Mutating a nanobody against a bacterial cytidyltransferase-like domain

The target, a bacterial cytidyltransferase-like domain-containing protein: MIVVAVSGGFDPLHVGHLRSIKEAAKLGDKFMVILTRDDQLIQKKGYCFMPYEERKEILESIEGVDIVVPNVDAGITSNESLKYYRPDIFAKGGDRTEDNMPEIEKTTCKKIGCKIVYGVGGEKIQSSSWLVKKSTEQRNKVLVTAK

The starting binder, a 126-residue nanobody: EVQLVESGGGLVQPGGSLRLSCAASGFTFDLSDAIHWVRRAPGKGEELVARLLLFGGSTYYADSVKGRFTISADISKNTAYLQMNSLRVEDTAVYYCARTSITDYDFASGLDFDHWGQGTLVTVSS

The predicted pose of the binder on its target:
Amino acid sequence: MIVVAVSGGFDPLHVGHLRSIKEAAKLGDKFMVILTRDDQLIQKKGYCFMPYEERKEILESIEGVDIVVPNVDAGITSNESLKYYRPDIFAKGGDRTEDNMPEIEKTTCKKIGCKIVYGVGGEKIQSSSWLVKKSTEQRNKVLVTAK
Amino acid sequence: EVQLVESGGGLVQPGGSLRLSCAASGFTFDLSDAIHWVRRAPGKGEELVARLLLFGGSTYYADSVKGRFTISADISKNTAYLQMNSLRVEDTAVYYCARTSITDYDFASGLDFDHWGQGTLVTVSS
């Protein structure tokens, strides 16, 4: 049995995430999402757009997702999560390469026998942070013009 | 009521073998469960001995037991096992079975929540 994992915030989920998940799920027999906690999102980007339980429920509704588990790291990497969950394949999205992966995660994957697959889902076409920024800019324009 | 009941402990000579059992009642083991064996030797703290993730079947073993102990589960019997081979005097401890749901958010926050039993004593002595 081959377990494939992805990690991320999915905050909010977008079509690029969906494409990556569907492609990653084909790499093995079971598919796990290691989902970033709310406190980790606040540490990383200064806000949490959607609470963990809502993000989890949405991800669980996607065909091909077998389980959603919390990231167990104290920081913003997935290193301790990889040690704990021990997937066979760790799939990374289109903007991740061997050169920009955290070295500690690469070392851990080697130790646990986890293969890293890069570029899953093709080139990056959307960003959760860009969507949030865009919506904020649109709202600010409405508020200024309405006064 | 939710219970985990350990059994199979006892007195054994060095080099011997024992199989511990952990029977669950009041709930059924499923794929979201992680099963742990934890031991406490006299005058010492708790040591995680082995862990089994039912999702995918991956295992973890403490270095002190690697190659000698095997964790397993039989879902149809709602029971987990720890096969202990080549036992040593330093393996003497009370052994506890513990269960955690890996899909729960609180699991990742370093929670003190355990479903575990009262333990089973293993004594390794000449």

The site spans target strands carrying Val3, Lys30, Met32 and Ile67 to Pro70, together with helical Tyr52, Tyr84 and Tyr85 and loop residues Arg37, Val72 and Arg86. The nanobody meets it mainly through its CDR2 and CDR3 loops. Residues are numbered sequentially along each chain, not by an antibody scheme.

All structures and binding outcomes here are computed predictions, not measurements. Each trial mutates the parent, meaning the best design so far.

1. Would the R51Y variant bind less well than the parent? Result: No, it is predicted to bind better. In CDR2, Arg51 rests against target Tyr84. Tyr51 keeps that contact, adds target Arg86 and hydrogen-bonds to the backbone of Lys83 and Tyr84, while binder Ser58 gains a bond to the Arg86 backbone. Removing a positive charge near Arg86 may also help. R51Y is carried forward.

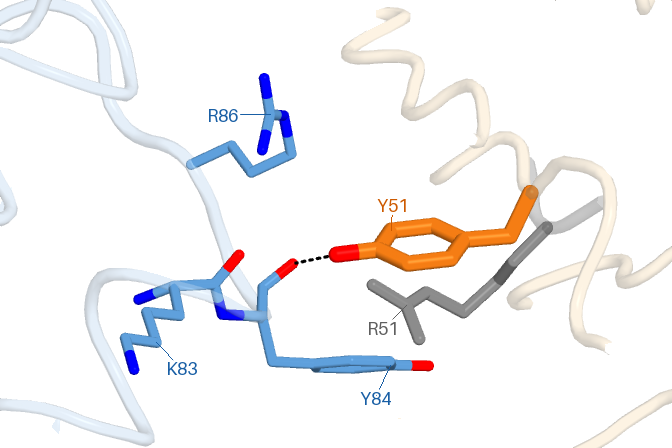
R51Y beside target Lys83, Tyr84 and Arg86, with the old side chain gray, the new one orange and target residues blue. Throughout, dashed lines are the polar contacts of just the one model drawn; a bond that most other predictions lack is treated as absent in the text.

2. How does F55W alter recognition of the target? Result: Predicted recognition worsens. Phe55 in CDR2 lies against target Lys30, Met32, Asp66 and Ile67. Tryptophan keeps these and adds Val3, and the binder's Thr103 backbone bonds to target Lys56. However, binder Ser58 loses its bond to Arg86 and binder Ile102 leaves Tyr85, suggesting that the larger ring shifts the fit. The parent stays.

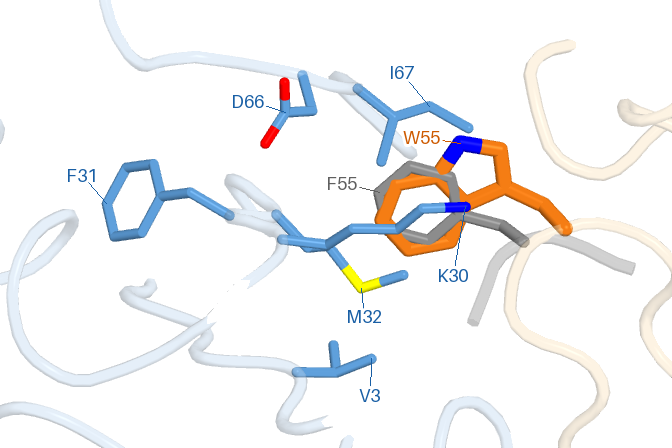
F55W among target Val3, Lys30, Met32 and Ile67.

3. What do F55L and A108I together mean for binding? Result: Greatly reduced predicted binding. Leu55 retains target Lys30 and Ile67 but loses Met32 and Asp66. In CDR3, Ile108 keeps alanine's contact with target Val72 but loses Pro70. Although binder Phe107 gains target Tyr85, thinner packing at either mutated position could explain the drop. Neither mutation is kept.

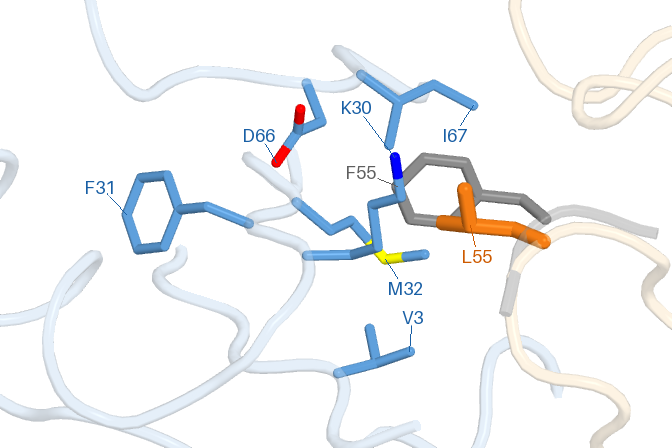
F55L with target Lys30, Met32, Asp66 and Ile67.

4. Would L31G weaken binding? Result: No, the variant is expected to bind about as well. Leu31 in CDR1 only grazes target Lys30, and Gly31 only grazes Ile67, so this side chain probably contributes little. The parent keeps leucine.

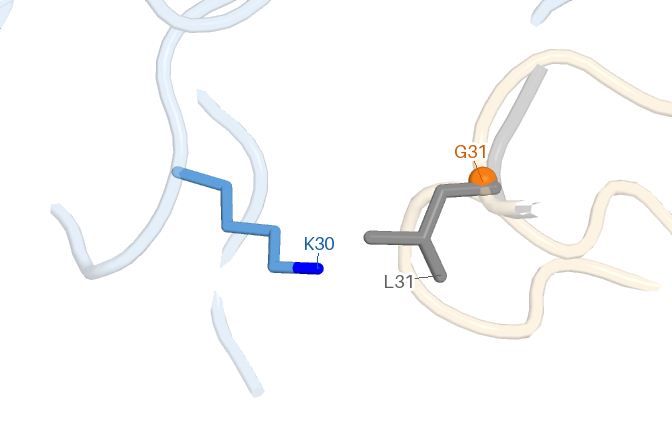
L31G near target Lys30.

5. How do T103D and Y105S affect recognition? Result: Modelled recognition worsens sharply. In the parent's CDR3, Thr103 touches target Ile67, and Tyr105 lies against target Arg37 and Tyr52. The variant cannot be placed reliably. A charge beside hydrophobic Ile67 and the loss of an aromatic ring are both plausible causes. Both mutations are dropped.

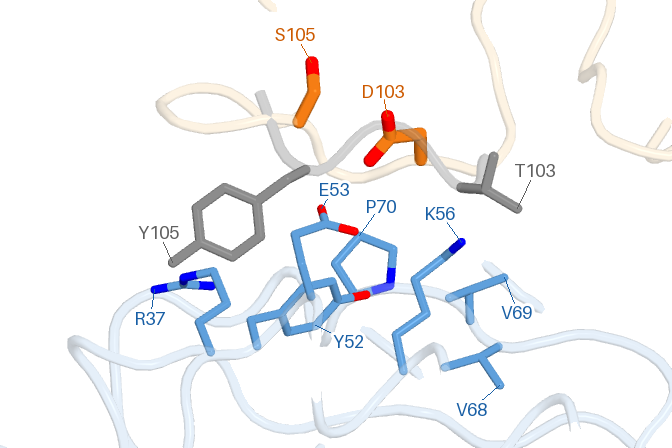
T103D and Y105S laid onto the parent's pose, near target Arg37, Tyr52, Lys56 and Val68.

6. What is the binding consequence of A108P with S109T? Result: Enhanced predicted binding. Pro108 gives up alanine's contacts with target Pro70 and Val72, but Thr109 reaches Val72 and Tyr84, where serine has no lasting contact. Binder Phe107 also gains target Pro70 and Tyr85. Proline may stiffen CDR3 while threonine's methyl group adds packing, though their effects cannot be separated. Both join the parent.

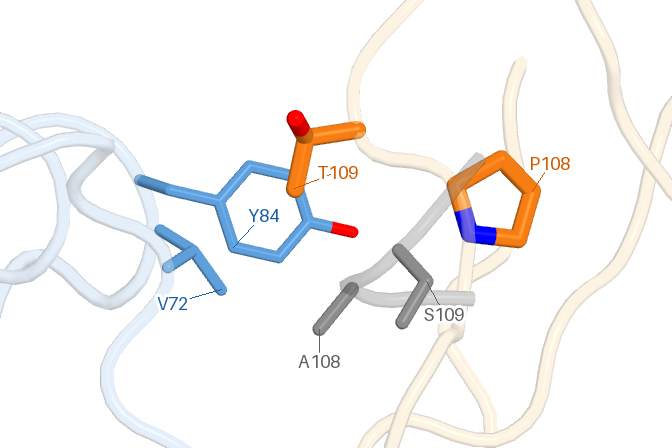
A108P and S109T by target Val72 and Tyr84, with the old binder laid onto the new pose.

7. Would a variant with Y51D and D104S bind less well than the parent? Result: No, it is predicted to bind better. Asp51 trades tyrosine's packing and hydrogen bonding for a salt bridge with target Arg86. Binder Leu53 and Ser58 form new contacts with that arginine, while binder His36 and Leu53 release target Tyr84. Position 104 in CDR3 only brushes target Pro70 either way, so the charge pairing is the likelier cause, though it is not tested alone. Both mutations are carried forward.

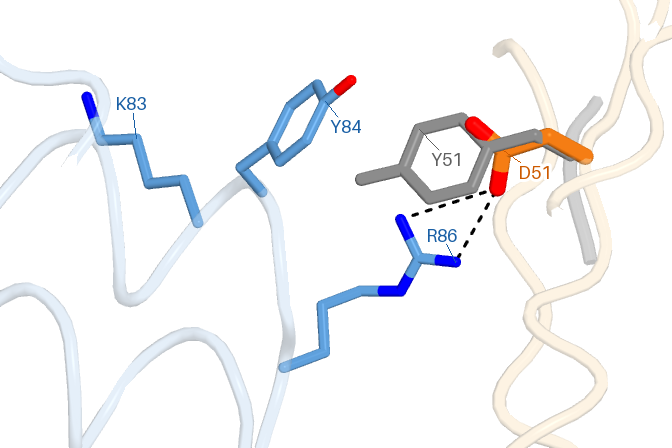
Y51D beside target Lys83, Tyr84 and Arg86.

8. How do S58A and T103M change recognition? Result: Predicted recognition becomes much worse. Ser58 hydrogen-bonds to target Arg86 through both backbone and side chain, whereas alanine, lacking the hydroxyl, hardly reaches it. Met103 still touches target Ile67, but binder Phe107 loses target Arg37 and Pro70. The cost may arise in either loop, and the parent stays.

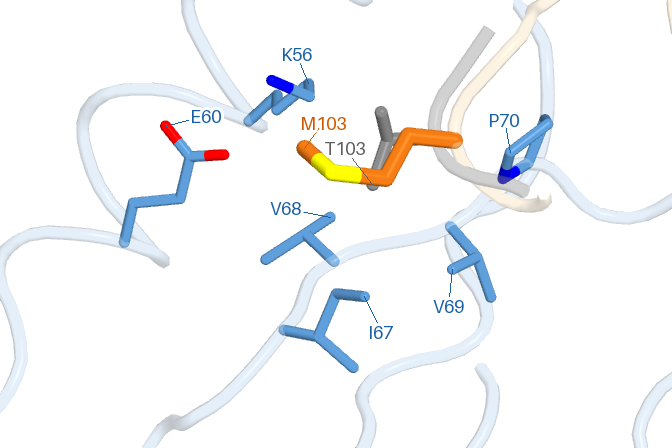
T103M near target Lys56, Glu60, Ile67 and Pro70.

9. What does D112N mean for binding? Result: Reduced predicted binding. This CDR3 mutation removes a negative charge, but neither aspartate nor asparagine makes a persistent contact with the target, so the contacts do not explain the result. Asp112 is retained.

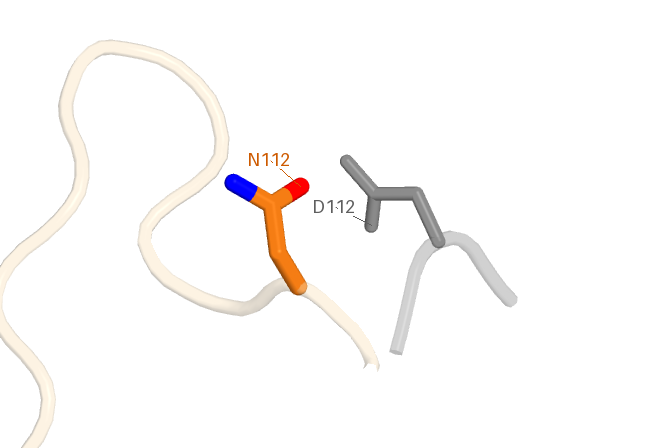
D112N with the old binder laid onto the new pose and no target residue close enough to draw.

10. Would F55Y with I102Y weaken binding? Result: Yes, predicted binding is far weaker. The parent's Phe55 now nestles among target Val3, Lys30, Phe31, Met32, Asp66 and Ile67, and its CDR3 Ile102 meets Ile67 and Val69. The variant has no dependable pose. This largely nonpolar patch may not accommodate the added hydroxyls or bulk. Neither mutation is kept.

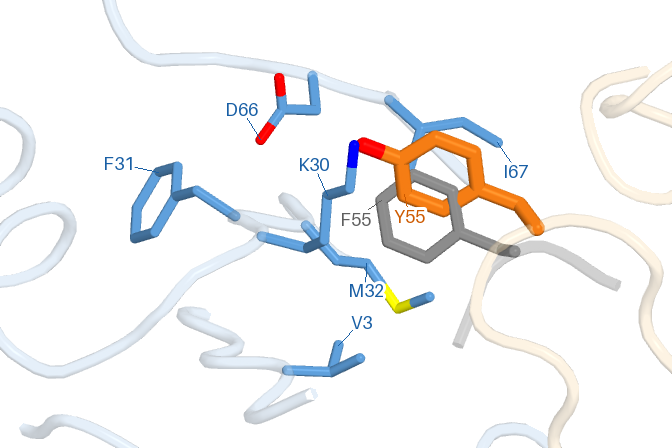
F55Y among target Val3, Phe31, Met32 and Ile67.

11. How do D51W and S104Y alter recognition? Result: Computed recognition worsens greatly. Tryptophan cannot reproduce Asp51's salt bridge to target Arg86, and tyrosine puts a large ring where Ser104 just skims target Pro70. Either could be costly, but the variant's placement is too uncertain to tell. The parent stands.

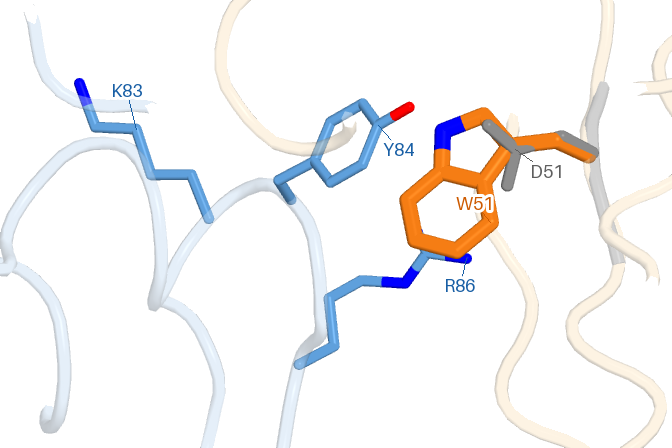
D51W laid onto the parent's pose, beside target Lys83, Tyr84 and Arg86.

12. What follows for binding from D51R and G56Y? Result: Much reduced predicted binding. Gly56 in CDR2 scarcely meets target Met1 and Val3, whereas Tyr56 contacts Val3 and Met32 and bonds to the Tyr85 backbone. Yet binder Phe55 loses those same Val3 and Met32 contacts, suggesting competition for space. Arg51 leans on target Tyr84, and the salt bridge to Arg86 disappears. Both mutations are dropped.

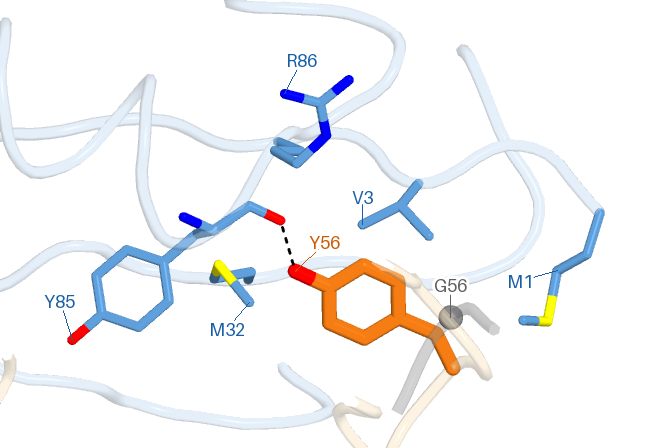
G56Y near target Met1, Val3, Met32 and Tyr85.

13. Would a variant with T103W and F107D bind less well than the parent? Result: Yes, it is expected to bind far less well. The parent's Thr103 sits against target Ile67, and its Phe107 covers Arg37, Pro70 and Val72. No reliable pose emerges for the variant. Tryptophan may crowd the strand, while aspartate offers little nonpolar surface to replace the ring. The parent is unchanged.

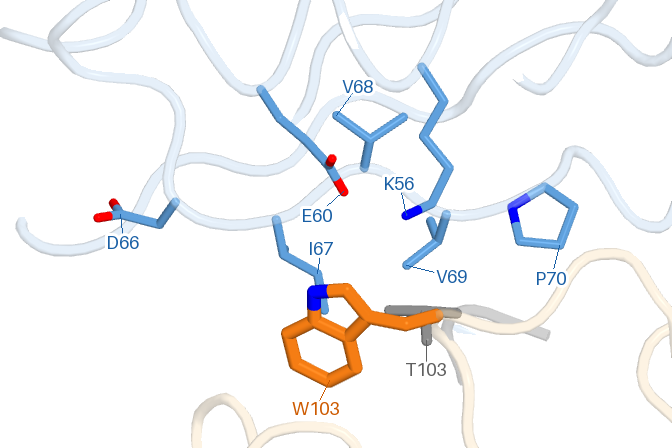
T103W near target Lys56, Glu60, Ile67 and Val68.

14. How do F55L and S104I affect recognition? Result: Predicted recognition deteriorates sharply. Leucine removes the ring that spans the target's Val3, Met32 and Ile67 patch, and isoleucine enlarges a residue at the fringe of target Pro70. The new contacts are uncertain. As in trial 3, leucine may fill the patch poorly, but again it has a partner mutation. Neither is kept.

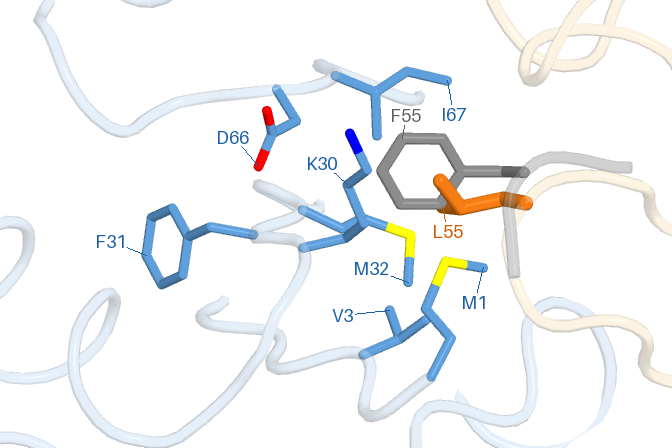
F55L among target Met1, Val3, Met32 and Ile67.

15. What is the binding consequence of D51T with S58E? Result: Greatly reduced modelled binding. Both parent residues hold target Arg86. Threonine lacks Asp51's charge, and glutamate, though acidic, may be too long to replace Ser58. Without a trustworthy pose for the variant, this remains an inference. The parent stays.

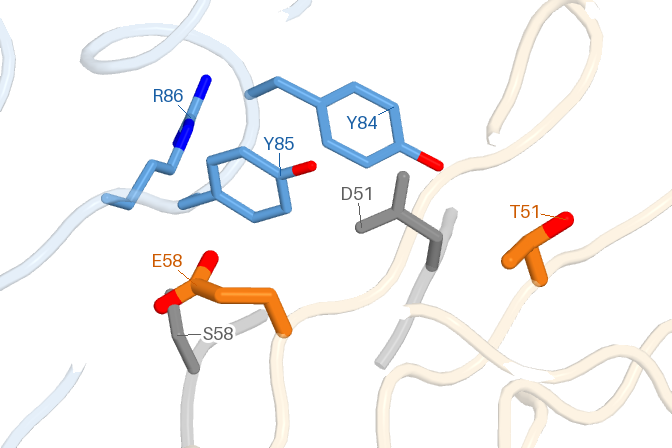
S58E and D51T beside target Tyr84, Tyr85 and Arg86.

16. Would T103Q with F107P weaken binding? Result: Yes, predicted binding is weaker. Gln103 keeps the contact with target Ile67 and bonds to the Val68 backbone, and the binder's Ile102 backbone bonds to target Tyr85. Pro107, however, retains target Val72 while losing Arg37 and Pro70. The lost ring may outweigh the added hydrogen bonds. Both mutations are dropped.

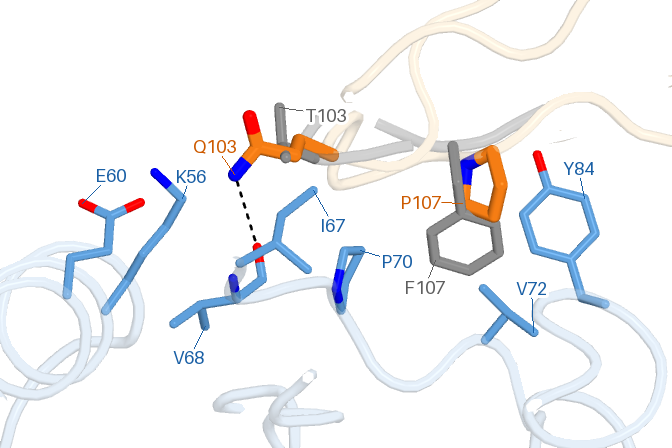
T103Q and F107P with target Ile67, Val68, Pro70 and Val72.

17. How do S32R and D51E change recognition? Result: Predicted recognition becomes far worse. In CDR1, Arg32 rests on target Ile67, which serine only grazes. Glu51 keeps the negative charge but engages target Tyr84 instead of Arg86, and binder Ser58 loses its hydrogen bonds to that arginine. Side-chain length may therefore matter alongside charge, although Arg32 could share the blame. The parent stays.

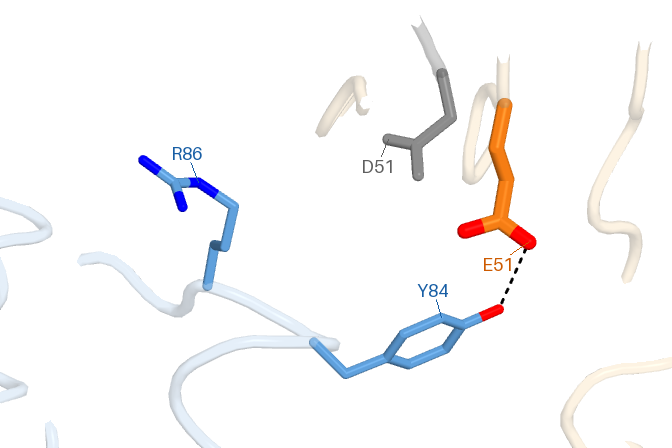
D51E beside target Tyr84 and Arg86.

The best design in this series comes from trial 7. It differs from the start by R51D, D104S, A108P and S109T, has a confidently modelled interface and is predicted to bind far better.

Its sequence: EVQLVESGGGLVQPGGSLRLSCAASGFTFDLSDAIHWVRRAPGKGEELVADLLLFGGSTYYADSVKGRFTISADISKNTAYLQMNSLRVEDTAVYYCARTSITSYDFPTGLDFDHWGQGTLVTVSS

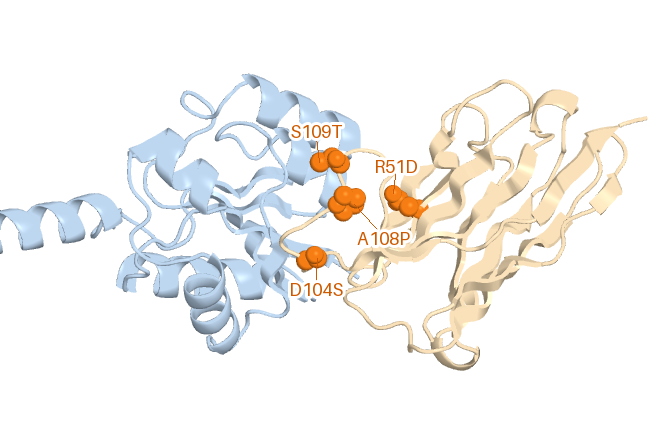
The final complex, with the target pale blue, the binder pale orange and side chains that differ from the start as orange spheres.

The predictions favor a binder that surrounds target Arg86 with a short acid at position 51, a small hydrogen-bonding serine at 58 and leucine at 53. On the target's nonpolar strands, they favor binder Phe55, supported by aliphatic Ile102 and compact Thr103 around target Ile67. The binder's aromatic Tyr105 and Phe107 cover target Arg37, Tyr52, Pro70 and Val72, with Pro108 and Thr109 favored as a pair further along CDR3.

Most mutations come in pairs, so individual preferences remain tentative. Within that limit, the predictions argue against resizing Phe55, crowding it from position 56, placing bulk or charge at 103, removing the rings at 105 and 107, or disturbing the bonds to target Arg86. They also favor keeping binder Asp112, even though it has no lasting contact with the target.